# Side-chain swaps in a minibinder against YuzD

The target is the putative disulfide oxidoreductase YuzD from Sporolactobacillaceae.

Target sequence: MRLTVYGADVPCPSCIHSPSSIETMEWLDAAIKRKFPNAPIEVQYVDIYHPLTEEDHYFTEKILKDEYFYPLVVASGQVIAEGDPRLKTIFQFLSEQGVAKAE

Starting binder: GEEEVIKEIIKLGKENGEELPANGDIAYNKEKNGLPVNVRLKKNGEVKAFIYKEEEDLPPIVIRDVKEILEVLKKFLQ

All structures and outcomes described here are computed predictions, and none has been tested in the laboratory.

## Y52K and E54I

The starting binder is the first baseline, the design against which a mutant is compared. Its Tyr52, on strand 3, rests against target Trp27, Ala31 and Leu87. Its loop residue Glu54 touches target Phe91 and forms a salt bridge with target Lys35.

With lysine and isoleucine in their places, the mutant is expected to be a much weaker binder. It has no reliable docked position. Losing an aromatic ring from a hydrophobic patch and losing a charge pair are both plausible causes.

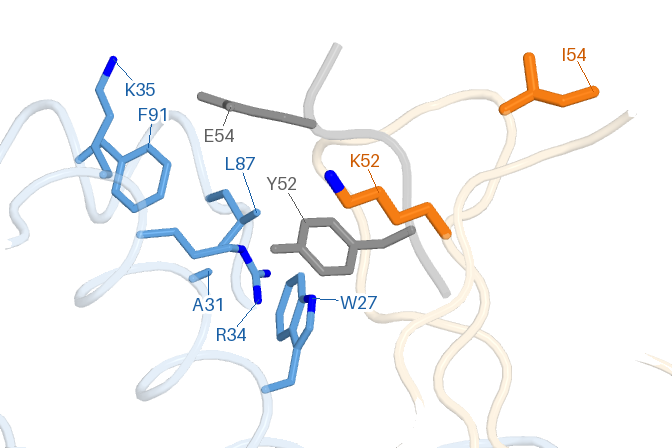
Y52K and E54I beside target Trp27, Lys35, Leu87 and Phe91, with old side chains in gray, new ones in orange and target residues in blue. Dashes in these pictures mark polar contacts in a single prediction; the discussion ignores those that don't recur across predictions.

## P59L

Binder Pro59, in a loop, only grazes target Trp27 and Asp84. The predicted effect of leucine here is negative, and the binder's placement becomes uncertain. Since proline makes so little contact, its value may lie in restricting the backbone and shaping the loop.

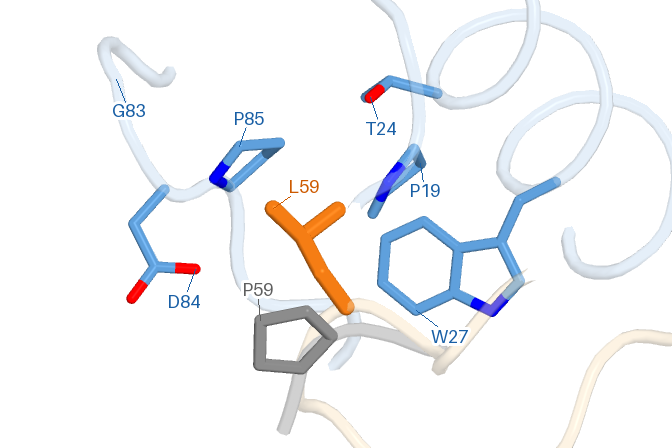
P59L near target Pro19, Trp27 and Asp84.

## R40E

On strand 2, binder Arg40 lies against target Glu26, hydrogen-bonds to its backbone and pairs with target Asp29. Reversing the charge leaves predicted affinity about the same, and the baseline stays.

Glu40 merely brushes target Ala30, and binder Lys42 also loses its salt bridge to target Glu26. These polar links apparently add little overall, perhaps because water competes for them.

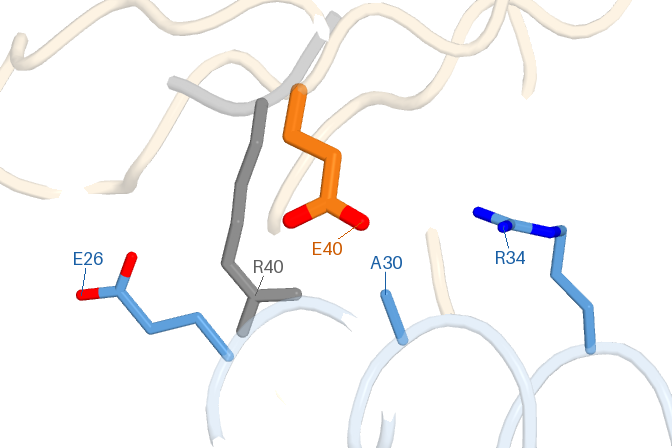
R40E near target Glu26, Ala30 and Arg34, with the old binder laid onto the new pose.

## N29T and F50W

Binder Asn29, on strand 1, hydrogen-bonds to the backbone of target Ala30 and touches target Arg34. Binder Phe50, on strand 3, lies across the target's helical residues Glu23, Glu26 and Trp27.

This mutant comes out behind in the prediction, with no dependable binding geometry. Threonine may be too short for the hydrogen bond, or tryptophan too bulky for the site.

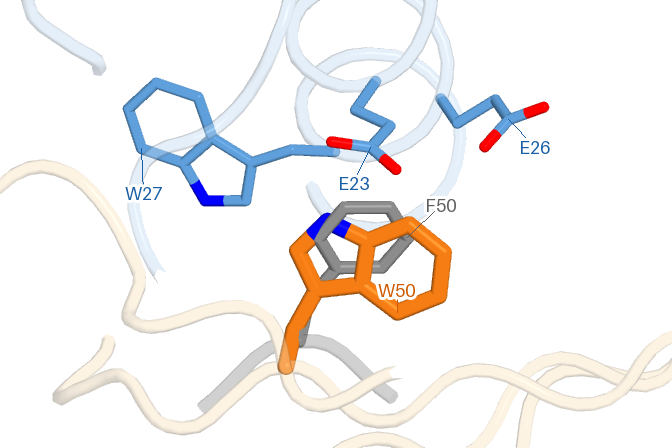
F50W beside target Glu23, Glu26 and Trp27.

## P60I and I61S

The binder's loop residue Pro60 sits against target Pro19 and Trp27, while its Ile61, on strand 4, touches target His17. Together the swaps are expected to reduce affinity sharply.

No trustworthy complex emerges. Isoleucine frees a constrained backbone and serine removes nonpolar surface, and either could unsettle this stretch.

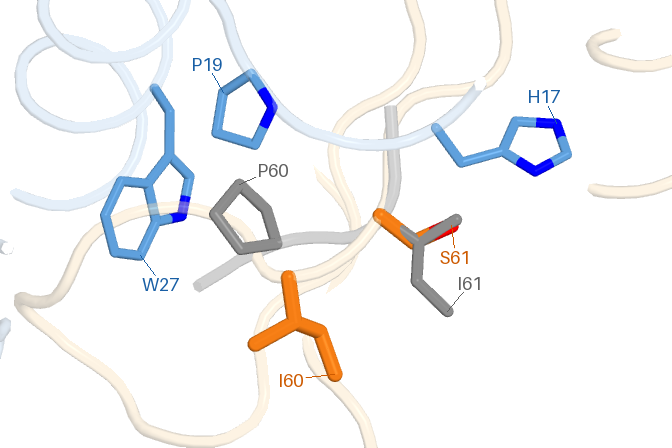
P60I and I61S near target His17, Pro19 and Trp27, with the mutant laid onto the earlier design's pose.

## P59D and V62I

Binder Pro59 lightly touches target Trp27 and Asp84. Binder Val62, on strand 4, makes a backbone-to-backbone hydrogen bond with target His17 and leans on target Pro19.

The pair is expected to hurt, and the docking is again unresolved. Both replacements of Pro59 fit a role in shaping the loop, although the larger Ile62 could also contribute here.

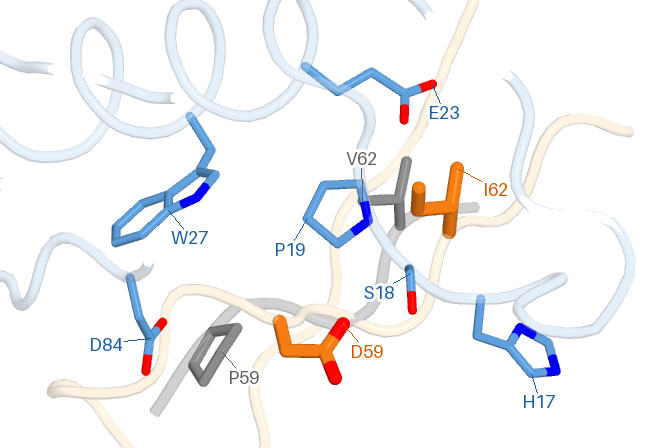
V62I and P59D near target His17, Pro19, Trp27 and Asp84.

## P21D and I51L

Neither binder Pro21, in a loop, nor binder Ile51, on strand 3, keeps steady contact with the target. The mutant comes out ahead in the prediction, and both swaps enter the baseline.

The new residues also stay off the interface. Elsewhere, binder Asn23 reaches target Lys33, while binder Arg40 loses its hydrogen bond to the target backbone. These contacts do not readily explain the gain, which may come from within the binder's fold.

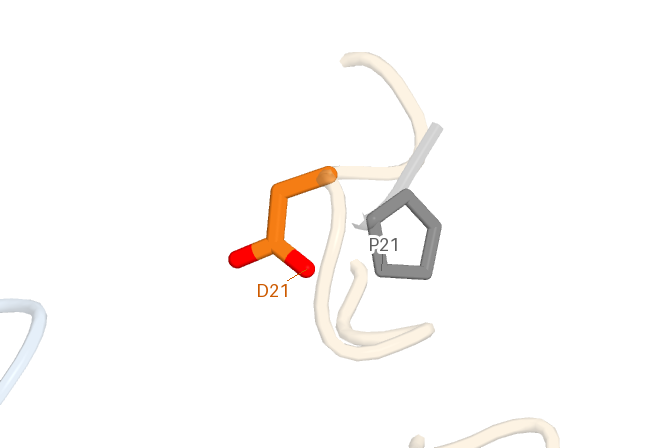
P21D, with no target residue close enough to be drawn.

## K42F and V66P

Binder Lys42, on strand 2, lies against target Glu26 and forms a salt bridge with it. Binder Val66, in helix 2, has no lasting target contact. The predicted effect is negative, so neither swap is kept.

Phe42 still touches target Glu26 but cannot pair with its charge, and Pro66 stays off the interface. Proline lacks the backbone hydrogen that helices use for bonding, so it may disturb the fold.

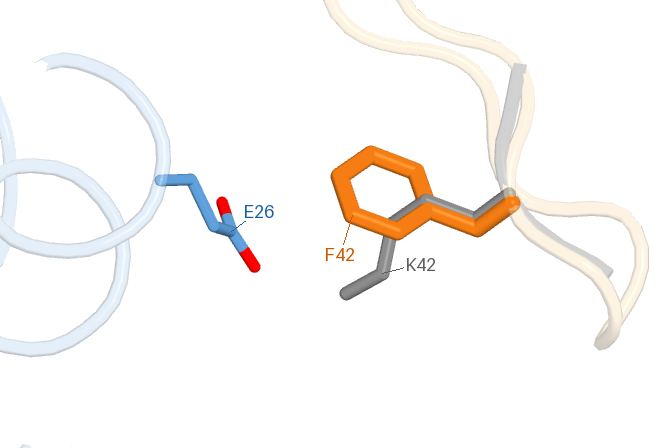
K42F beside target Glu26.

## P36V and K42F

In the current baseline, binder Pro36 on strand 2 has no steady target contact, and binder Lys42 pairs with target Glu26. This mutant is expected to be a much stronger binder and becomes the baseline.

Val36 now rests on target Arg34, which also gains contact with binder Asn29 and a salt bridge to binder Glu54. Phe42 touches target Glu26 and binder Arg40 regains its hydrogen bond there, although binder Asn23 leaves target Lys33. Valine suits a strand better than proline and may help organize this surface. K42F has now appeared in both a loss and a gain, so its partner matters and its own contribution is unknown.

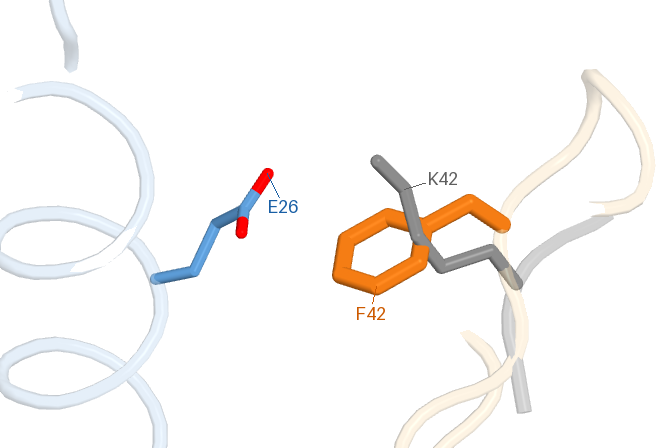
K42F next to target Glu26.

## V36Y and N38R

Binder Val36 touches target Arg34, and its strand 2 neighbour Asn38 touches target Ala30. Enlarging both puts the mutant far behind in the prediction.

Tyr36 hydrogen-bonds to target Arg34, but Arg38 brings a positive charge against that same arginine. The links just gained by binder Asn29, Arg40 and Glu54 disappear. Repulsion is a likely cause, possibly compounded by crowding.

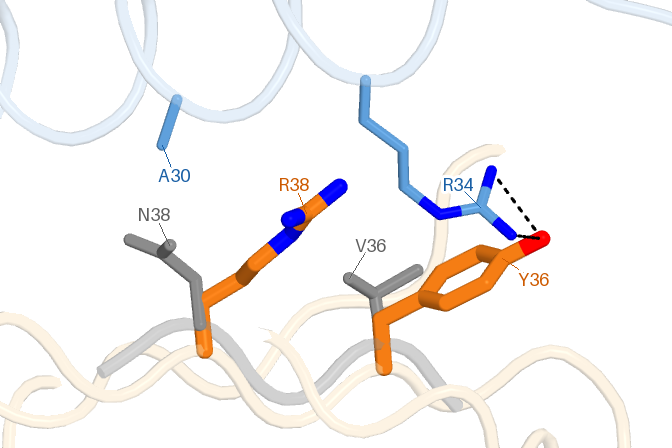
N38R and V36Y near target Ala30 and Arg34.

## V36E and E54Y

Binder Val36 lies against target Arg34, while binder Glu54 forms salt bridges with target Arg34 and Lys35. The mutant is roughly level in the prediction and is not carried forward.

Glu36 takes over the pairing with target Arg34, and Tyr54 settles against target Leu87, Lys88 and Phe91. Some peripheral contacts appear, while binder Arg40 and Val62 lose hydrogen bonding. The gains and losses seem to cancel, suggesting that the acidic partner for target Arg34 can come from either position.

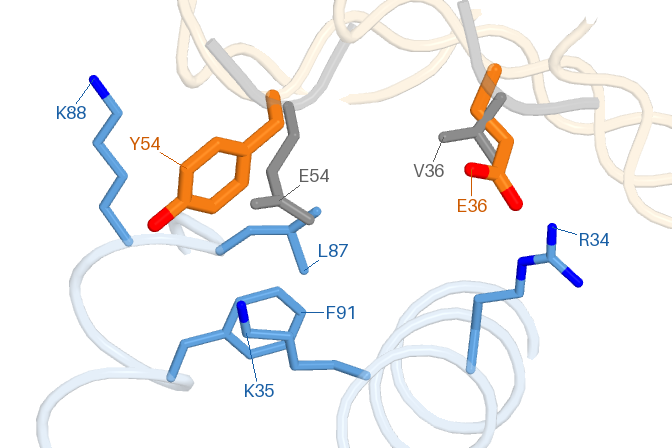
E54Y and V36E near target Arg34, Lys35, Leu87, Lys88 and Phe91.

## F50I and I61N

Binder Phe50 covers target Glu23, Glu26 and Trp27, and binder Ile61 contacts target His17. These swaps are expected to hurt badly.

The binder can no longer be placed with confidence. Isoleucine lacks the broad face of a phenyl ring and asparagine is polar, so poorer packing at either site could be responsible.

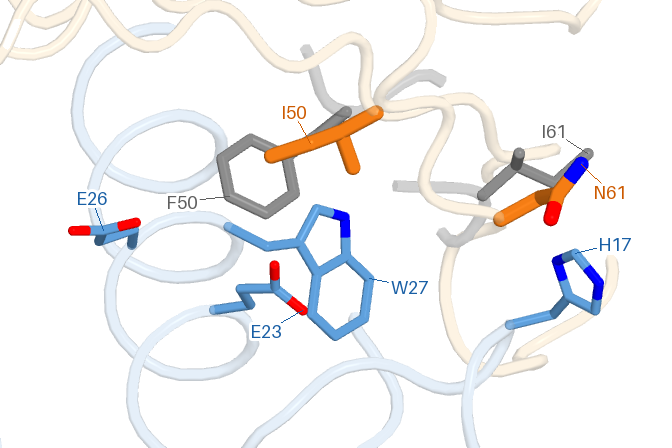
F50I and I61N near target His17, Glu23, Glu26 and Trp27.

## V62N and R64Y

Binder Val62 hydrogen-bonds through its backbone to target His17 and touches target Pro19. In the following loop, binder Arg64 bonds to the backbone of target Ile16 and Ser18 and pairs with target Glu23. The predicted effect is strongly negative.

Asn62 only skims the target, and Tyr64 touches and hydrogen-bonds to target Glu23 alone. Binder Arg40 switches salt-bridge partners, and binder Phe42 loses its contact. The likeliest cause is the lost grip on the target loop around His17.

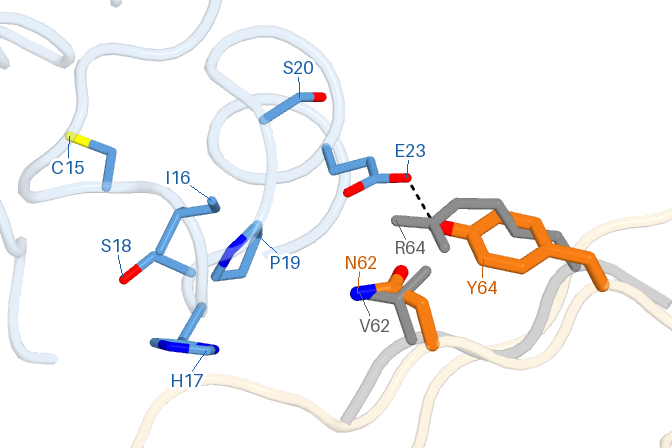
R64Y and V62N near target Ile16, His17, Ser18, Pro19 and Glu23.

## R40E and E54A

Binder Arg40 engages target Asp29 and the backbone of target Glu26, while binder Glu54 pairs with target Arg34 and Lys35. This mutant is expected to be a weaker binder.

Glu40 scarcely reaches target Ala30, Ala54 makes no steady contact, and binder Pro59 slips off target Pro19. R40E alone is neutral on the starting binder, which points tentatively to E54A. Unlike tyrosine, alanine offers no packing in exchange for the salt bridges.

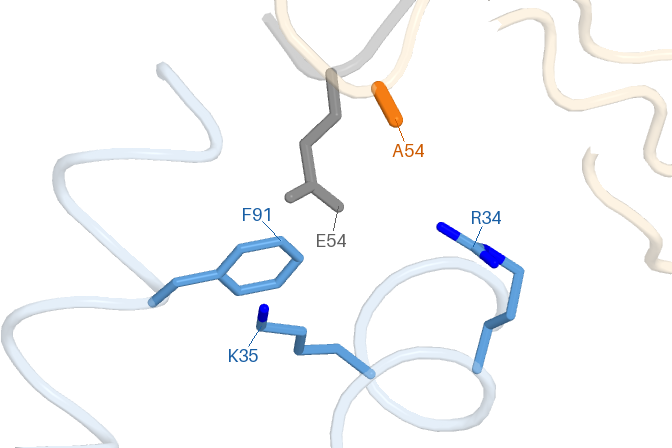
E54A near target Arg34, Lys35 and Phe91.

## F50Y and D57G

Binder Phe50 lies on target Glu23, Glu26 and Trp27. The binder's loop residue Asp57 touches target Arg86 and Lys88 and hydrogen-bonds to the backbone of target Leu87 and Lys88. The swaps are expected to reduce affinity.

Tyr50 keeps the ring's contacts and adds a hydrogen bond to target Glu26, whereas Gly57 has only a backbone bond to target Leu87. Aspartate is well suited to capping the start of a helix, so its removal is a plausible cause, though the new hydroxyl may carry a cost too.

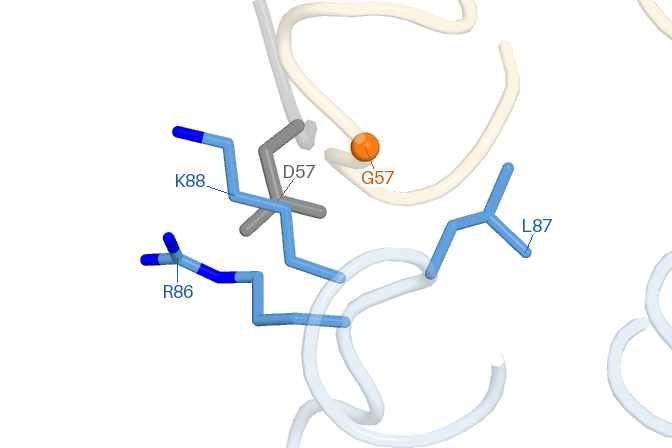
D57G near target Arg86, Leu87 and Lys88.

## G13A

Binder Gly13 sits in helix 1, without steady target contact. Alanine here is expected to enhance affinity, and it joins the baseline.

Ala13 likewise stays off the interface, but binder Ile26 now touches target Lys33. Alanine favors helices more than glycine does, so it may steady the fold and position that loop residue indirectly.

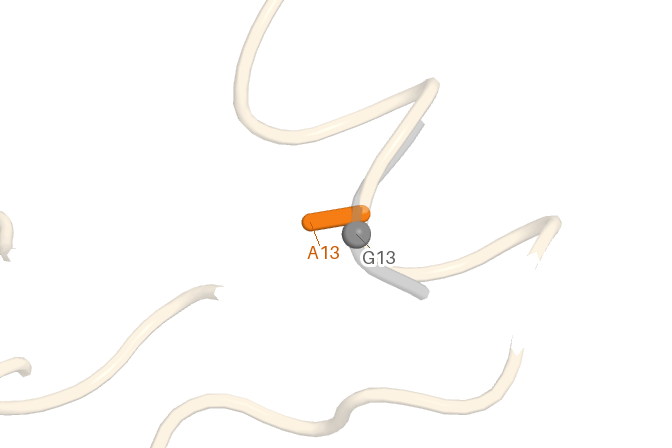
G13A, with no target residue near enough to be shown.

## F42R and P60A

Binder Phe42 rests on target Glu26, and binder Pro60 on target Pro19 and Trp27. The mutant falls behind in the prediction.

Arg42 forms a salt bridge with target Glu26, while Ala60 keeps target Trp27 but loses Pro19. Among other shifts, binder Ile26 leaves target Lys33. The new charge pair apparently fails to compensate for lost packing or loop rigidity.

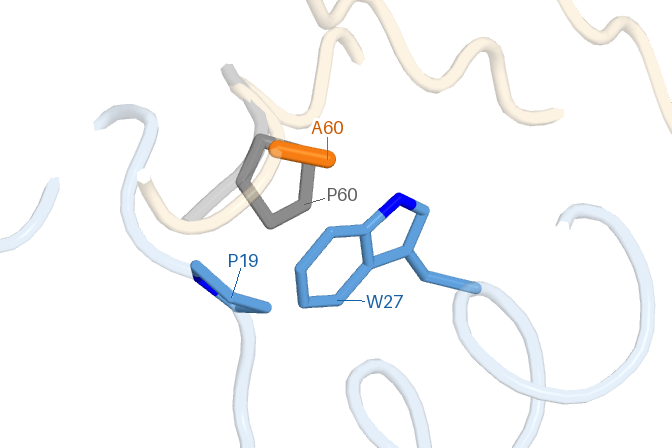
P60A beside target Pro19 and Trp27.

## F42K and P60L

These swaps again replace binder Phe42, over target Glu26, and binder Pro60, against target Pro19 and Trp27. A large drop in affinity is expected.

Lys42 pairs with target Glu26 and Leu60 retains both of proline's partners. Other salt bridges form as well, but binder Asn29 and Asn38 release target Ala30, and binder Ile26 leaves target Lys33. The local contacts do not explain so large a loss. Proline's backbone shape may matter, or phenylalanine may suit position 42 better than a basic residue.

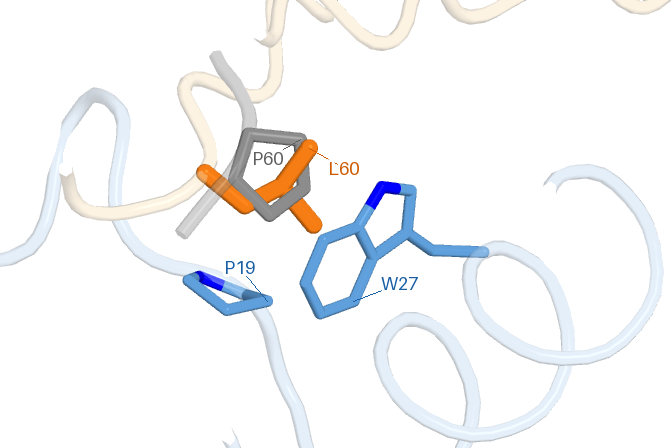
P60L beside target Pro19 and Trp27.

## The design with G13A, P21D, P36V, K42F and I51L

The best design carries these five swaps. It is expected to be a much stronger binder than the start, and its interface is predicted with confidence.

Final binder: GEEEVIKEIIKLAKENGEELDANGDIAYNKEKNGLVVNVRLFKNGEVKAFLYKEEEDLPPIVIRDVKEILEVLKKFLQ

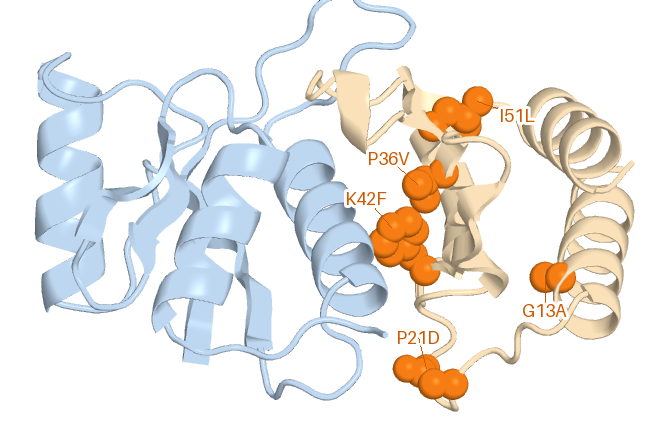
The whole final complex, with the target in pale blue, the binder in pale orange and the side chains that differ from the start as orange spheres.

The predictions favor a nonpolar centre over target Trp27, supplied by binder Phe50, Tyr52 and Pro60. On one side, binder Ile61, Val62 and Arg64 hold the target's His17 loop through nonpolar packing and hydrogen bonds to its backbone. On the other, binder Asp57 caps the target helix at Leu87. Every mutant altering these positions falls behind, though paired swaps leave their individual shares uncertain.

Near target Arg34 and Lys35, the favored arrangement is valine at binder position 36 with glutamate at 54, and glutamate at 36 with tyrosine at 54 does about as well. Phenylalanine serves at binder position 42, and salt bridges from 40 and 42 appear dispensable. Away from the interface, the predictions favor binder Ala13 and the pair Asp21 and Leu51.

The same predictions argue against replacing binder Pro59 or Pro60, trading away the central aromatic rings, trimming positions 54 or 57 to very small residues, putting proline into helix 2, or bringing a bulky positive side chain up against target Arg34.